Editing a nanobody against a Thermotoga maritima sensor protein

The target is a sensor protein from Thermotoga maritima, or possibly one domain of it.

Target sequence: METAIITLSKDGRITEWNKKAEQLFGLKKENVLGRRLKDLPDFEEIGSVAESVFENKEPVFLNFYKFGERYFNIRFSPFRNAKTQLLEGVIITIDD

Starting nanobody: QVQLQESGGGLVQAGGSLRLSCTASGRTIKHYFVGWFRQAPGKDREFVAAIDRNGRTTDNAGSVKGRFTISRDNAKNTVYLQMNSLKPEDTAVYYCAAGYIRRWRDESQYQYWGQGTQVTVSS

Modelled complex:
């Protein structure tokens, strides 16, 4: 089973939205790239957690997160540029 | 890692007041929803009160509504539980907890917990 992957820049804008994310949330990559995750319907809270993860520089795992009628395991991970080691954004992985 | 330390517990007579403090270290408390839970001997741990990140929205268990007030001072990295009109049934170990999401009555949604402070209310 594939994992949904959403990647955010340091300002919370979507830089990656994989095929599984399209399937789970019904939003095409082309329609979400560059938008703030917090501004998407039903993503305000997930976006807020990502902002906290970026500021705290600390991974977060949400077990059995309720999203509508479904439950997800969600992992938030800060990531760094390989060359500069500067914090570049947050990777969000979502498993059913 | 945020670390939480409760303080302000103790022995008080019924009708009295106590203020509990939950002070965060390692990280600023402003990023977290904070809840208070309590556990009396022989009982399950129960929700007491919770407050959102900016302090604008709070929630209290029915058994303490009107008597307990949760507040926060993010500049001092501290969340408070003001307990008035204390009753013997309020006797418990009180825990503060921090989490990231609005399901604040659900203890499983809190990632960080303090060690607890004893509150004893004598008749």
């Amino acid at each position: 089973m594939e994992t949904a992957i959403i990647t955010l820049s340091k300002d919370g804008r979507i830089t990656e939205w994989n095929k599984k994310a399209e399937q789970l949330f019904g939003l095409k990559k082309e329609n979400v790239l560059g938008r703030r995750l917090k501004d998407l319907p039903d993503f305000e809270e997930i976006g807020s957690v990502a902002e906290s993860v970026f500021e705290n520089k600390e991974p977060v795992f949400l077990n059995f997160y309720k999203f509508g009628e479904r439950y997800f395991n969600i992992r938030f991970s800060p990531f760094r540029n390989a060359k500069t080691q500067l914090l570049e954004g947050v990777i969000i992985t979502i498993d059913d | 890692q945020v670390q939480l330390q409760e303080s302000g517990g103790g022995l008080v007579q019924a009708g009295g007041s106590l203020r509990l403090s939950c002070t965060a270290s390692g990280r600023t408390i402003k990023h977290y929803f904070v809840g208070w839970f309590r556990q009396a001997p022989g009982k399950d741990r129960e929700f007491v009160a919770a407050i959102d990140r900016n302090g604008r929205t709070t929630d209290n268990a029915g058994s303490v509504k009107g008597r307990f007030t949760i507040s926060r001072d993010n500049a001092k990295n501290t969340v408070y539980l003001q307990m008035n009109s204390l009753k013997p049934e309020d006797t418990a170990v009180y825990y503060c907890a921090a989490g990231y999401i609005r399901r604040w009555r659900d203890e499983s949604q809190y990632q960080y917990w303090g060690q607890g402070t004893q509150v004893t209310v004598s008749s």

The site spans a helical stretch of the target from Glu44 to Asn56, rich in acidic and polar side chains, and the strands and loops from Glu58 to Tyr71, which include several hydrophobic ones. All structures and binding outcomes here come from computation, and none has been measured.

Each candidate is compared with the parent sequence, meaning the best design so far. Edits are always in the nanobody, whose binding loops are CDR1, CDR2 and CDR3, and numbering is sequential along each chain, with no antibody scheme. The starting nanobody cannot be placed reliably on the target, so its residues have no known contacts.

Q: The first candidate changes one arginine in CDR2, and two arginines and a tyrosine in CDR3. Is p.Arg53Asn + p.Arg102Asp + p.Arg103Tyr + p.Tyr112Arg worth pursuing?

A: No, it is predicted to bind worse, and its placement remains uncertain. Losing positive charge might be unhelpful near an acidic helix, but there are no contacts to confirm that.

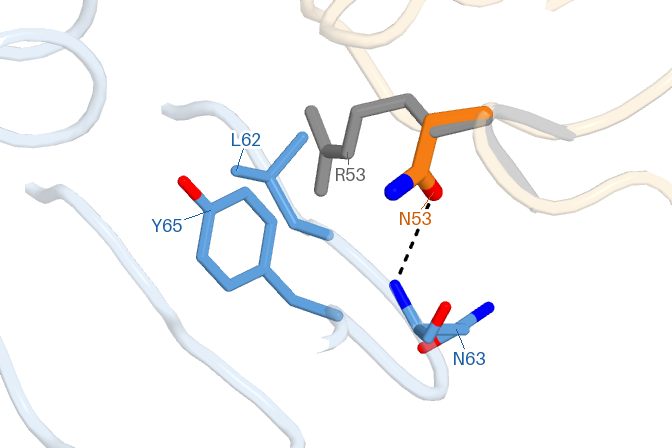
In this overlay of p.Arg53Asn near target Leu62, Asn63 and Tyr65, the old side chain is gray, the new one orange and the target's residues blue, as in every close-up. Only one of the repeated predictions is pictured each time, with dashes for its possible hydrogen bonds; the discussion ignores those that don't recur across predictions.

Q: True or false: p.Lys30Ser + p.Arg103Trp, replacing a basic residue in each of CDR1 and CDR3, would outperform the parent sequence.

A: False, it is expected to underperform. Positive charge is again removed, though without a dependable pose neither edit can be singled out.

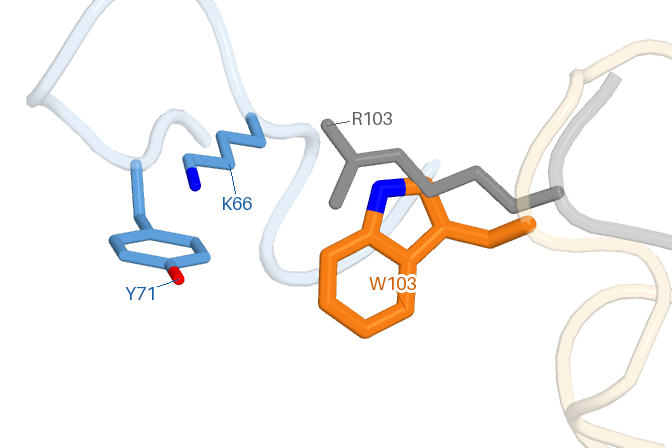
The p.Arg103Trp edit is shown with target Lys66 and Tyr71.

Q: How would you characterise the effect of p.Ile101His + p.Gln109Leu, which make one CDR3 position more polar and another more hydrophobic?

A: Unfavourable: modelled binding suffers. No clear interface emerges to explain why.

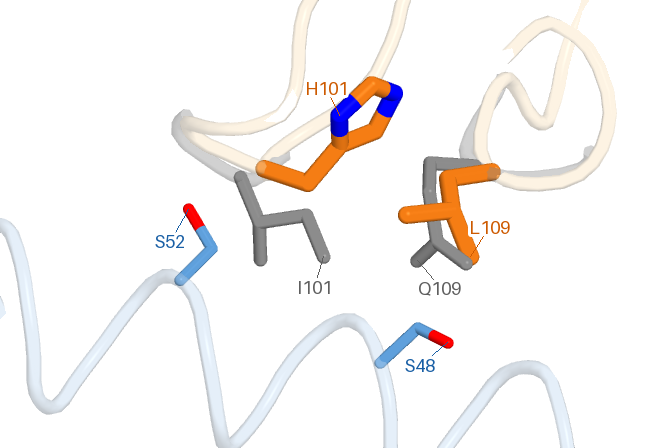
An overlay shows p.Ile101His + p.Gln109Leu with target Ser48 and Ser52.

Q: Does p.Tyr32Arg + p.Ile101Val, trading a CDR1 ring for a charge and shortening a CDR3 side chain, compromise recognition of the target?

A: Yes, predicted recognition is compromised. The pose is still unsettled, and the loss could come from either edit.

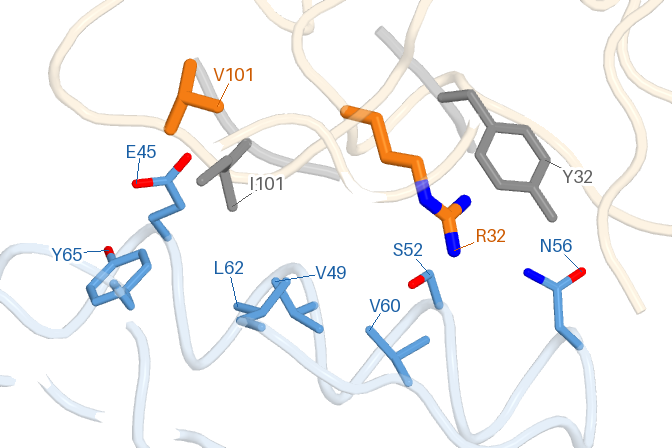
The edits p.Tyr32Arg + p.Ile101Val appear with target Glu45, Val49, Leu62 and Tyr65.

Q: Should p.Tyr100Glu + p.Tyr112Phe, which replace two CDR3 tyrosines, be avoided?

A: Yes, computed binding drops, with no reliable placement. Swapping a ring for an acid is much the bigger chemical change, but it is not tested alone.

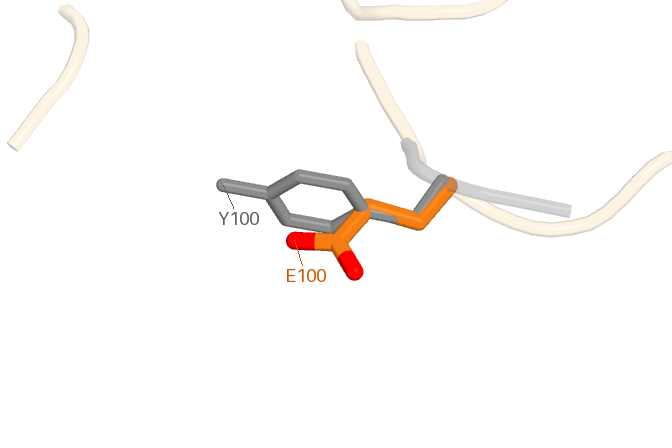
An overlay shows p.Tyr100Glu, with no target residue close enough to draw.

Q: The next candidate exchanges one basic residue for another and adds three tyrosines across CDR1 and CDR3. How does p.Arg27Lys + p.His31Tyr + p.Ile101Tyr + p.Arg102Tyr affect the bound state?

A: The modelled bound state is destabilised. Tyrosine is common in antibody interfaces, yet adding it here yields no convincing pose.

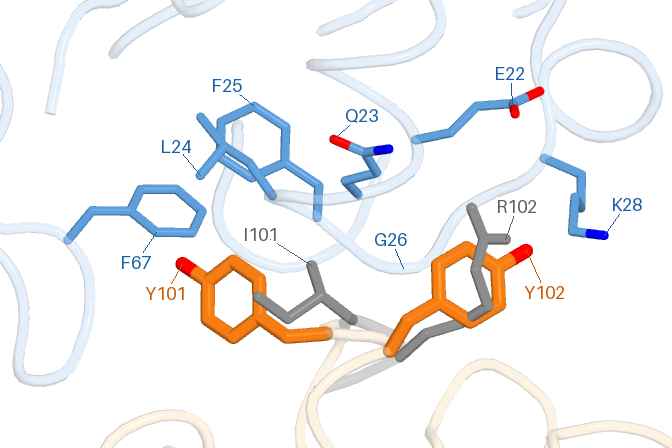
An overlay shows p.Ile101Tyr + p.Arg102Tyr near target Gln23, Leu24, Phe25 and Phe67.

Q: Is p.Ile101Gly + p.Tyr112Gln, which strips two hydrophobic side chains from CDR3, worth pursuing?

A: No, it is expected to bind worse. Glycine can loosen a loop and offers little surface for packing, but with the pose unresolved this is only a guess.

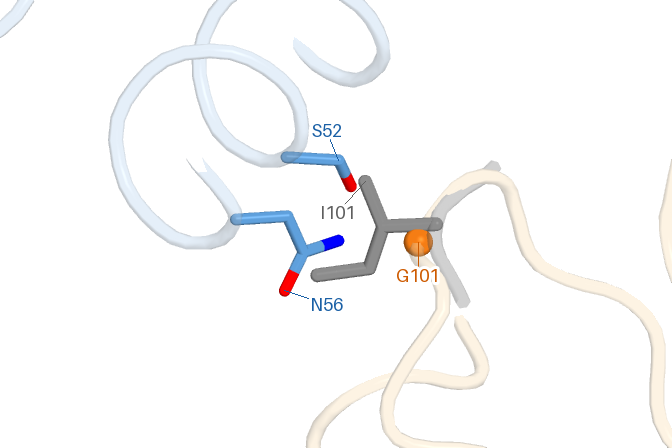
An overlay shows p.Ile101Gly with target Ser52 and Asn56.

Q: True or false: p.Arg27Gln + p.Tyr100Gln + p.Ile101Phe + p.Tyr112Gln, bringing three glutamines and a phenylalanine into CDR1 and CDR3, would beat the parent sequence.

A: False, it is predicted to fall short. Both CDR3 tyrosines are lost, but no trustworthy contacts show whether that is the cause.

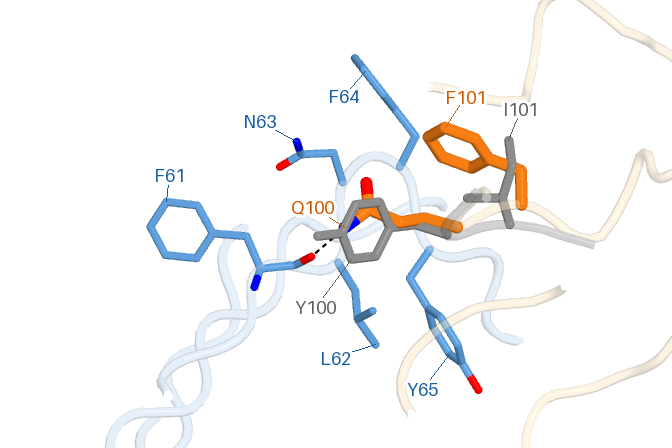
An overlay shows p.Tyr100Gln + p.Ile101Phe beside target Phe61 through Tyr65.

Q: What is the effect of p.His31Phe + p.Gln111Asn, a more hydrophobic ring in CDR1 and a shorter amide in CDR3?

A: Neutral: predicted binding is about the same. The pose stays uncertain, and the starting nanobody remains the parent sequence.

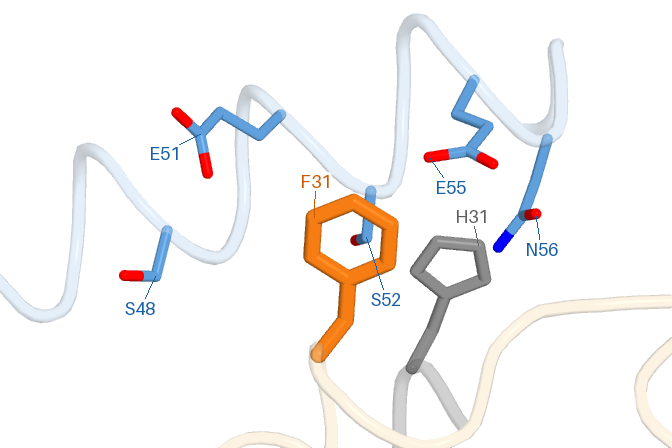
The p.His31Phe edit is shown with target Ser48, Glu51, Ser52, Glu55 and Asn56.

Q: Does p.Arg27Lys + p.Arg53Val + p.Arg102Glu + p.Gln111Ser, which replaces an arginine in every loop and shortens a CDR3 side chain, compromise recognition?

A: Yes, computed recognition suffers. Net charge again becomes less positive, a possible cause, though there is no firm interface to check it against.

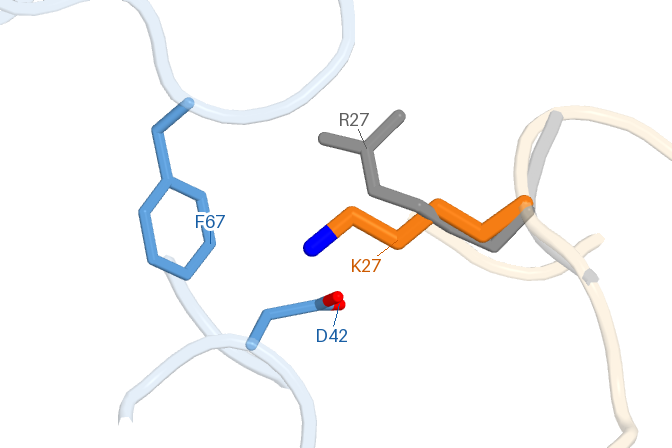
An overlay shows p.Arg27Lys with target Asp42 and Phe67.

Q: Should p.Arg27His + p.His31Trp, changing two CDR1 residues with no established contacts, be avoided?

A: No, it boosts predicted binding and becomes the parent sequence. A credible pose now appears. The nanobody's His27 hydrogen-bonds to target Asn56 and Glu58 and rests against Asn56, while its Trp31 lies across target Glu51, Ser52 and Glu55.

Tryptophan's broad double ring can cover the carbon portions of polar side chains, which may be why it suits this helix. Candidates with the smaller phenylalanine or tyrosine brought no gain, but they also lacked His27, so the credit belongs to the pair.

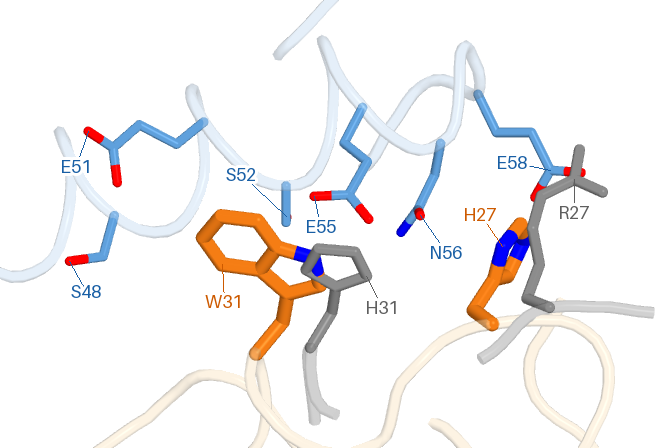
The edits p.Arg27His + p.His31Trp appear with target Glu51, Ser52, Glu55, Asn56 and Glu58.

Q: In CDR1, Thr28 only grazes target Glu55, and Phe33 has just a marginal contact with target Glu45. How does p.Thr28Ser + p.Phe33Tyr affect the bound state?

A: The modelled bound state is greatly stabilised, and both edits carry forward. The nanobody's Ser28 still only brushes target Glu55, but its Tyr33 now hydrogen-bonds to target Glu45. The unedited Arg53 in CDR2 also gains a hydrogen bond to target Ser48.

Tyrosine keeps the ring and adds a hydroxyl that can donate to a carboxylate, perhaps seating the neighbouring loop better too. That is the likeliest explanation, although the two edits are not separated.

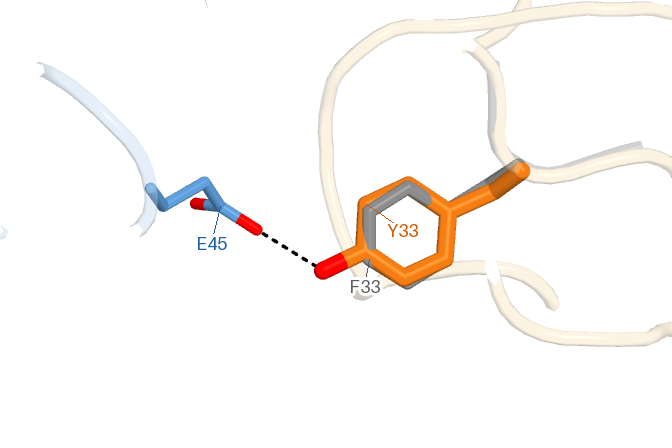
The p.Phe33Tyr edit is shown with target Glu45.

Q: Lys30 in CDR1 forms a salt bridge with target Glu55. Arg53 in CDR2 forms another with target Glu44, alongside its bond to target Ser48. Is p.Lys30Phe + p.Arg53Tyr worth pursuing?

A: No, it is predicted to bind far worse, and the pose becomes unreliable. Neutral rings cannot replace either charge pair, which probably accounts for the loss. Earlier candidates that removed either of these basic residues also fared worse.

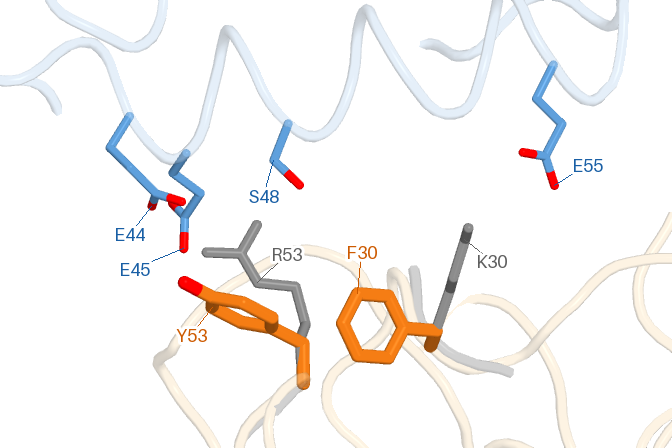
An overlay shows p.Lys30Phe + p.Arg53Tyr with target Glu44, Glu45, Ser48 and Glu55.

Q: In the parent sequence, Trp31 covers the target helix and hydrogen-bonds to its Glu55, and Tyr33 bonds to target Glu45. In CDR3, Tyr100 sits against target Val49, Val60 and Leu62, while Arg103 skims target Phe64, Lys66 and Tyr71. True or false: p.Trp31Ile + p.Tyr33Phe + p.Tyr100Leu + p.Arg103Ser would outperform it.

A: False, it is expected to do far worse, with no dependable pose left. Two large rings shrink and two hydrogen-bond donors to the helix disappear. Weakening several contacts at once is the probable cause, but their shares are unknown.

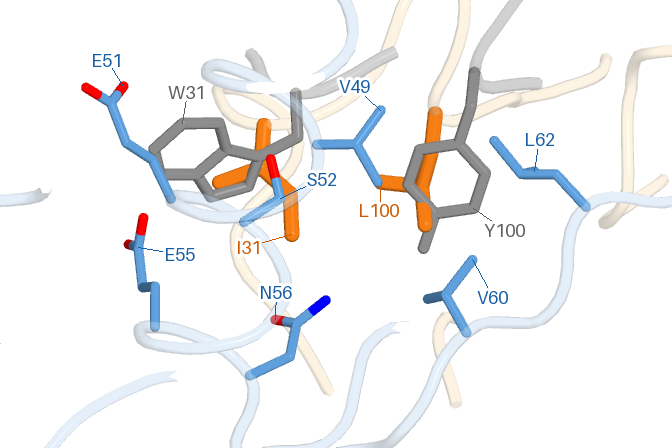
The edits p.Trp31Ile + p.Tyr100Leu appear with target Val49, Glu51, Ser52, Glu55, Val60 and Leu62.

Q: The nanobody's Arg53 engages target Glu44 and Ser48, and its Tyr100 covers the target's hydrophobic patch. Its Arg103 and Gln111 make only glancing contacts, the latter with target Leu62. How would you characterise p.Arg53Asn + p.Tyr100Leu + p.Arg103Trp + p.Gln111Phe?

A: Strongly unfavourable: computed binding falls steeply and the placement is lost. Asparagine is short and uncharged, and leucine offers less surface than tyrosine. New rings at the margins apparently cannot compensate, and may add problems of their own.

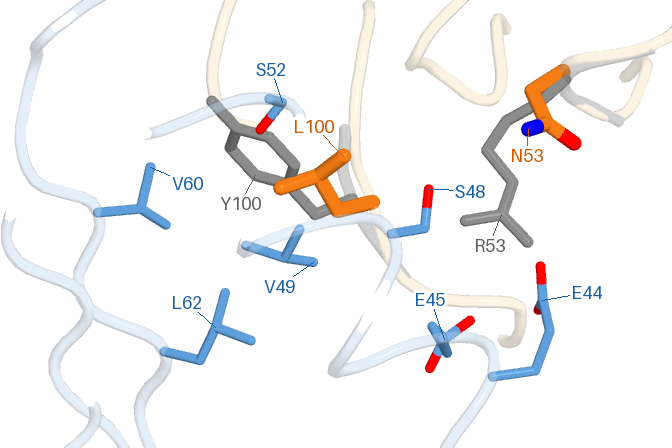
An overlay shows p.Arg53Asn + p.Tyr100Leu with target Glu44, Ser48, Val49, Val60 and Leu62.

Q: Ile101 in CDR3 rests on target Leu62 and Tyr65, while Val34 in CDR1 and Ser108 and Gln109 in CDR3 make no lasting contact. Does p.Val34Met + p.Ile101Val + p.Ser108Glu + p.Gln109Lys compromise recognition?

A: No, predicted recognition improves, and all four edits join the parent sequence. The nanobody's Val101 keeps its contact with target Tyr65 and now meets target Glu45 instead of Leu62. Its Lys109 hydrogen-bonds to the backbone of target Asn63 and Phe64, while its Met34 and Glu108 make no steady contact.

Lysine's long reach and terminal amine suit exposed backbone carbonyls, a plausible source of the gain. No edit is isolated, however, and p.Ile101Val earlier appeared in a poorer candidate, so valine is not a general improvement on this evidence.

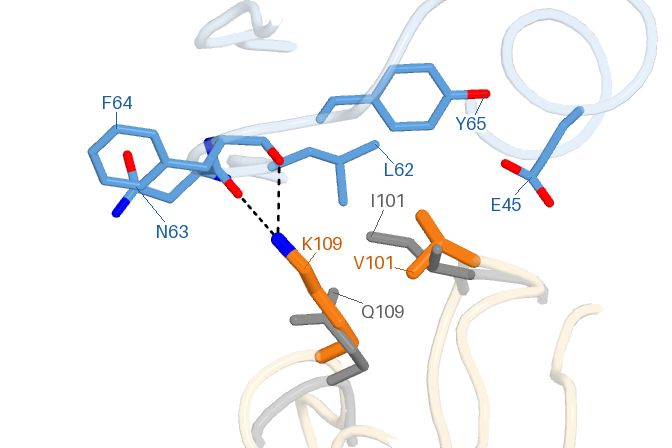
The edits p.Ile101Val + p.Gln109Lys appear with target Glu45, Leu62, Asn63, Phe64 and Tyr65.

Q: The nanobody's Trp31 still lies on target Glu51, Ser52 and Glu55, bonding to the last, and its Tyr100 on target Val49, Val60 and Leu62. Should p.Trp31His + p.Tyr100Lys be avoided?

A: Yes, modelled binding drops sharply and no reliable pose remains. Histidine would cover less of the helix, and lysine would bring a charge to a hydrophobic patch. Either could be responsible, and extra positive charge is evidently not enough in itself.

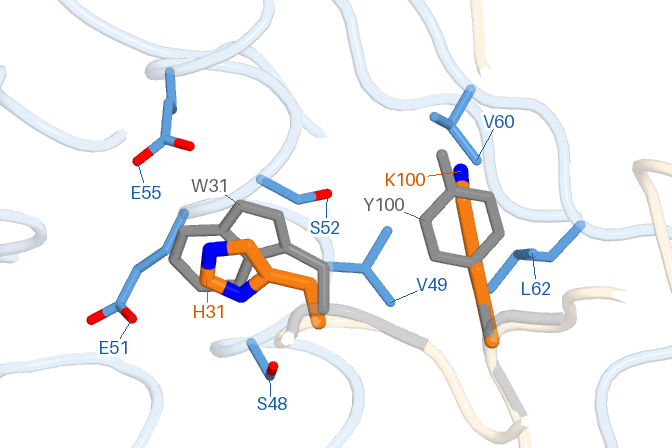
An overlay shows p.Trp31His + p.Tyr100Lys with target Val49, Glu51, Ser52, Glu55, Val60 and Leu62.

The best design overall carries p.Arg27His + p.Thr28Ser + p.His31Trp + p.Phe33Tyr + p.Val34Met + p.Ile101Val + p.Ser108Glu + p.Gln109Lys. It is predicted to bind far better than the starting nanobody, with a confidently modelled interface.

Final nanobody: QVQLQESGGGLVQAGGSLRLSCTASGHSIKWYYMGWFRQAPGKDREFVAAIDRNGRTTDNAGSVKGRFTISRDNAKNTVYLQMNSLKPEDTAVYYCAAGYVRRWRDEEKYQYWGQGTQVTVSS

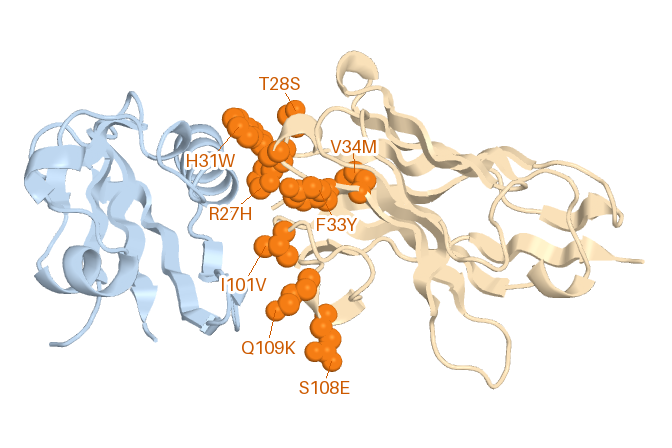
The whole complex shows the target in pale blue and the nanobody in pale orange, with side chains that differ from the start as orange spheres.

For this target, the predictions favour two large aromatic anchors on the nanobody: tryptophan at 31 over target Glu51, Ser52 and Glu55, and tyrosine at 100 over target Val49, Val60 and Leu62. A compact hydrophobic residue at nanobody position 101 adds packing against target Tyr65.

Around these, they favour well-placed polar partners. The nanobody's His27 bonds to target Asn56 and Glu58, its Tyr33 to target Glu45, its Arg53 to target Glu44 and Ser48, and its Lys109 to the target backbone at Asn63 and Phe64. The backbones of nanobody Gln1 and Arg102 add bonds to target Glu58 and Glu45, respectively. The nanobody's Lys30 also seems worth keeping, although its salt bridge is not among the final design's main contacts.

The predictions disfavour shrinking either anchor, putting a charge at nanobody position 100, or removing the basic residues and the tyrosine hydroxyl that face the acidic helix. Since every candidate combines edits, these preferences are firmer as a pattern than for any single position.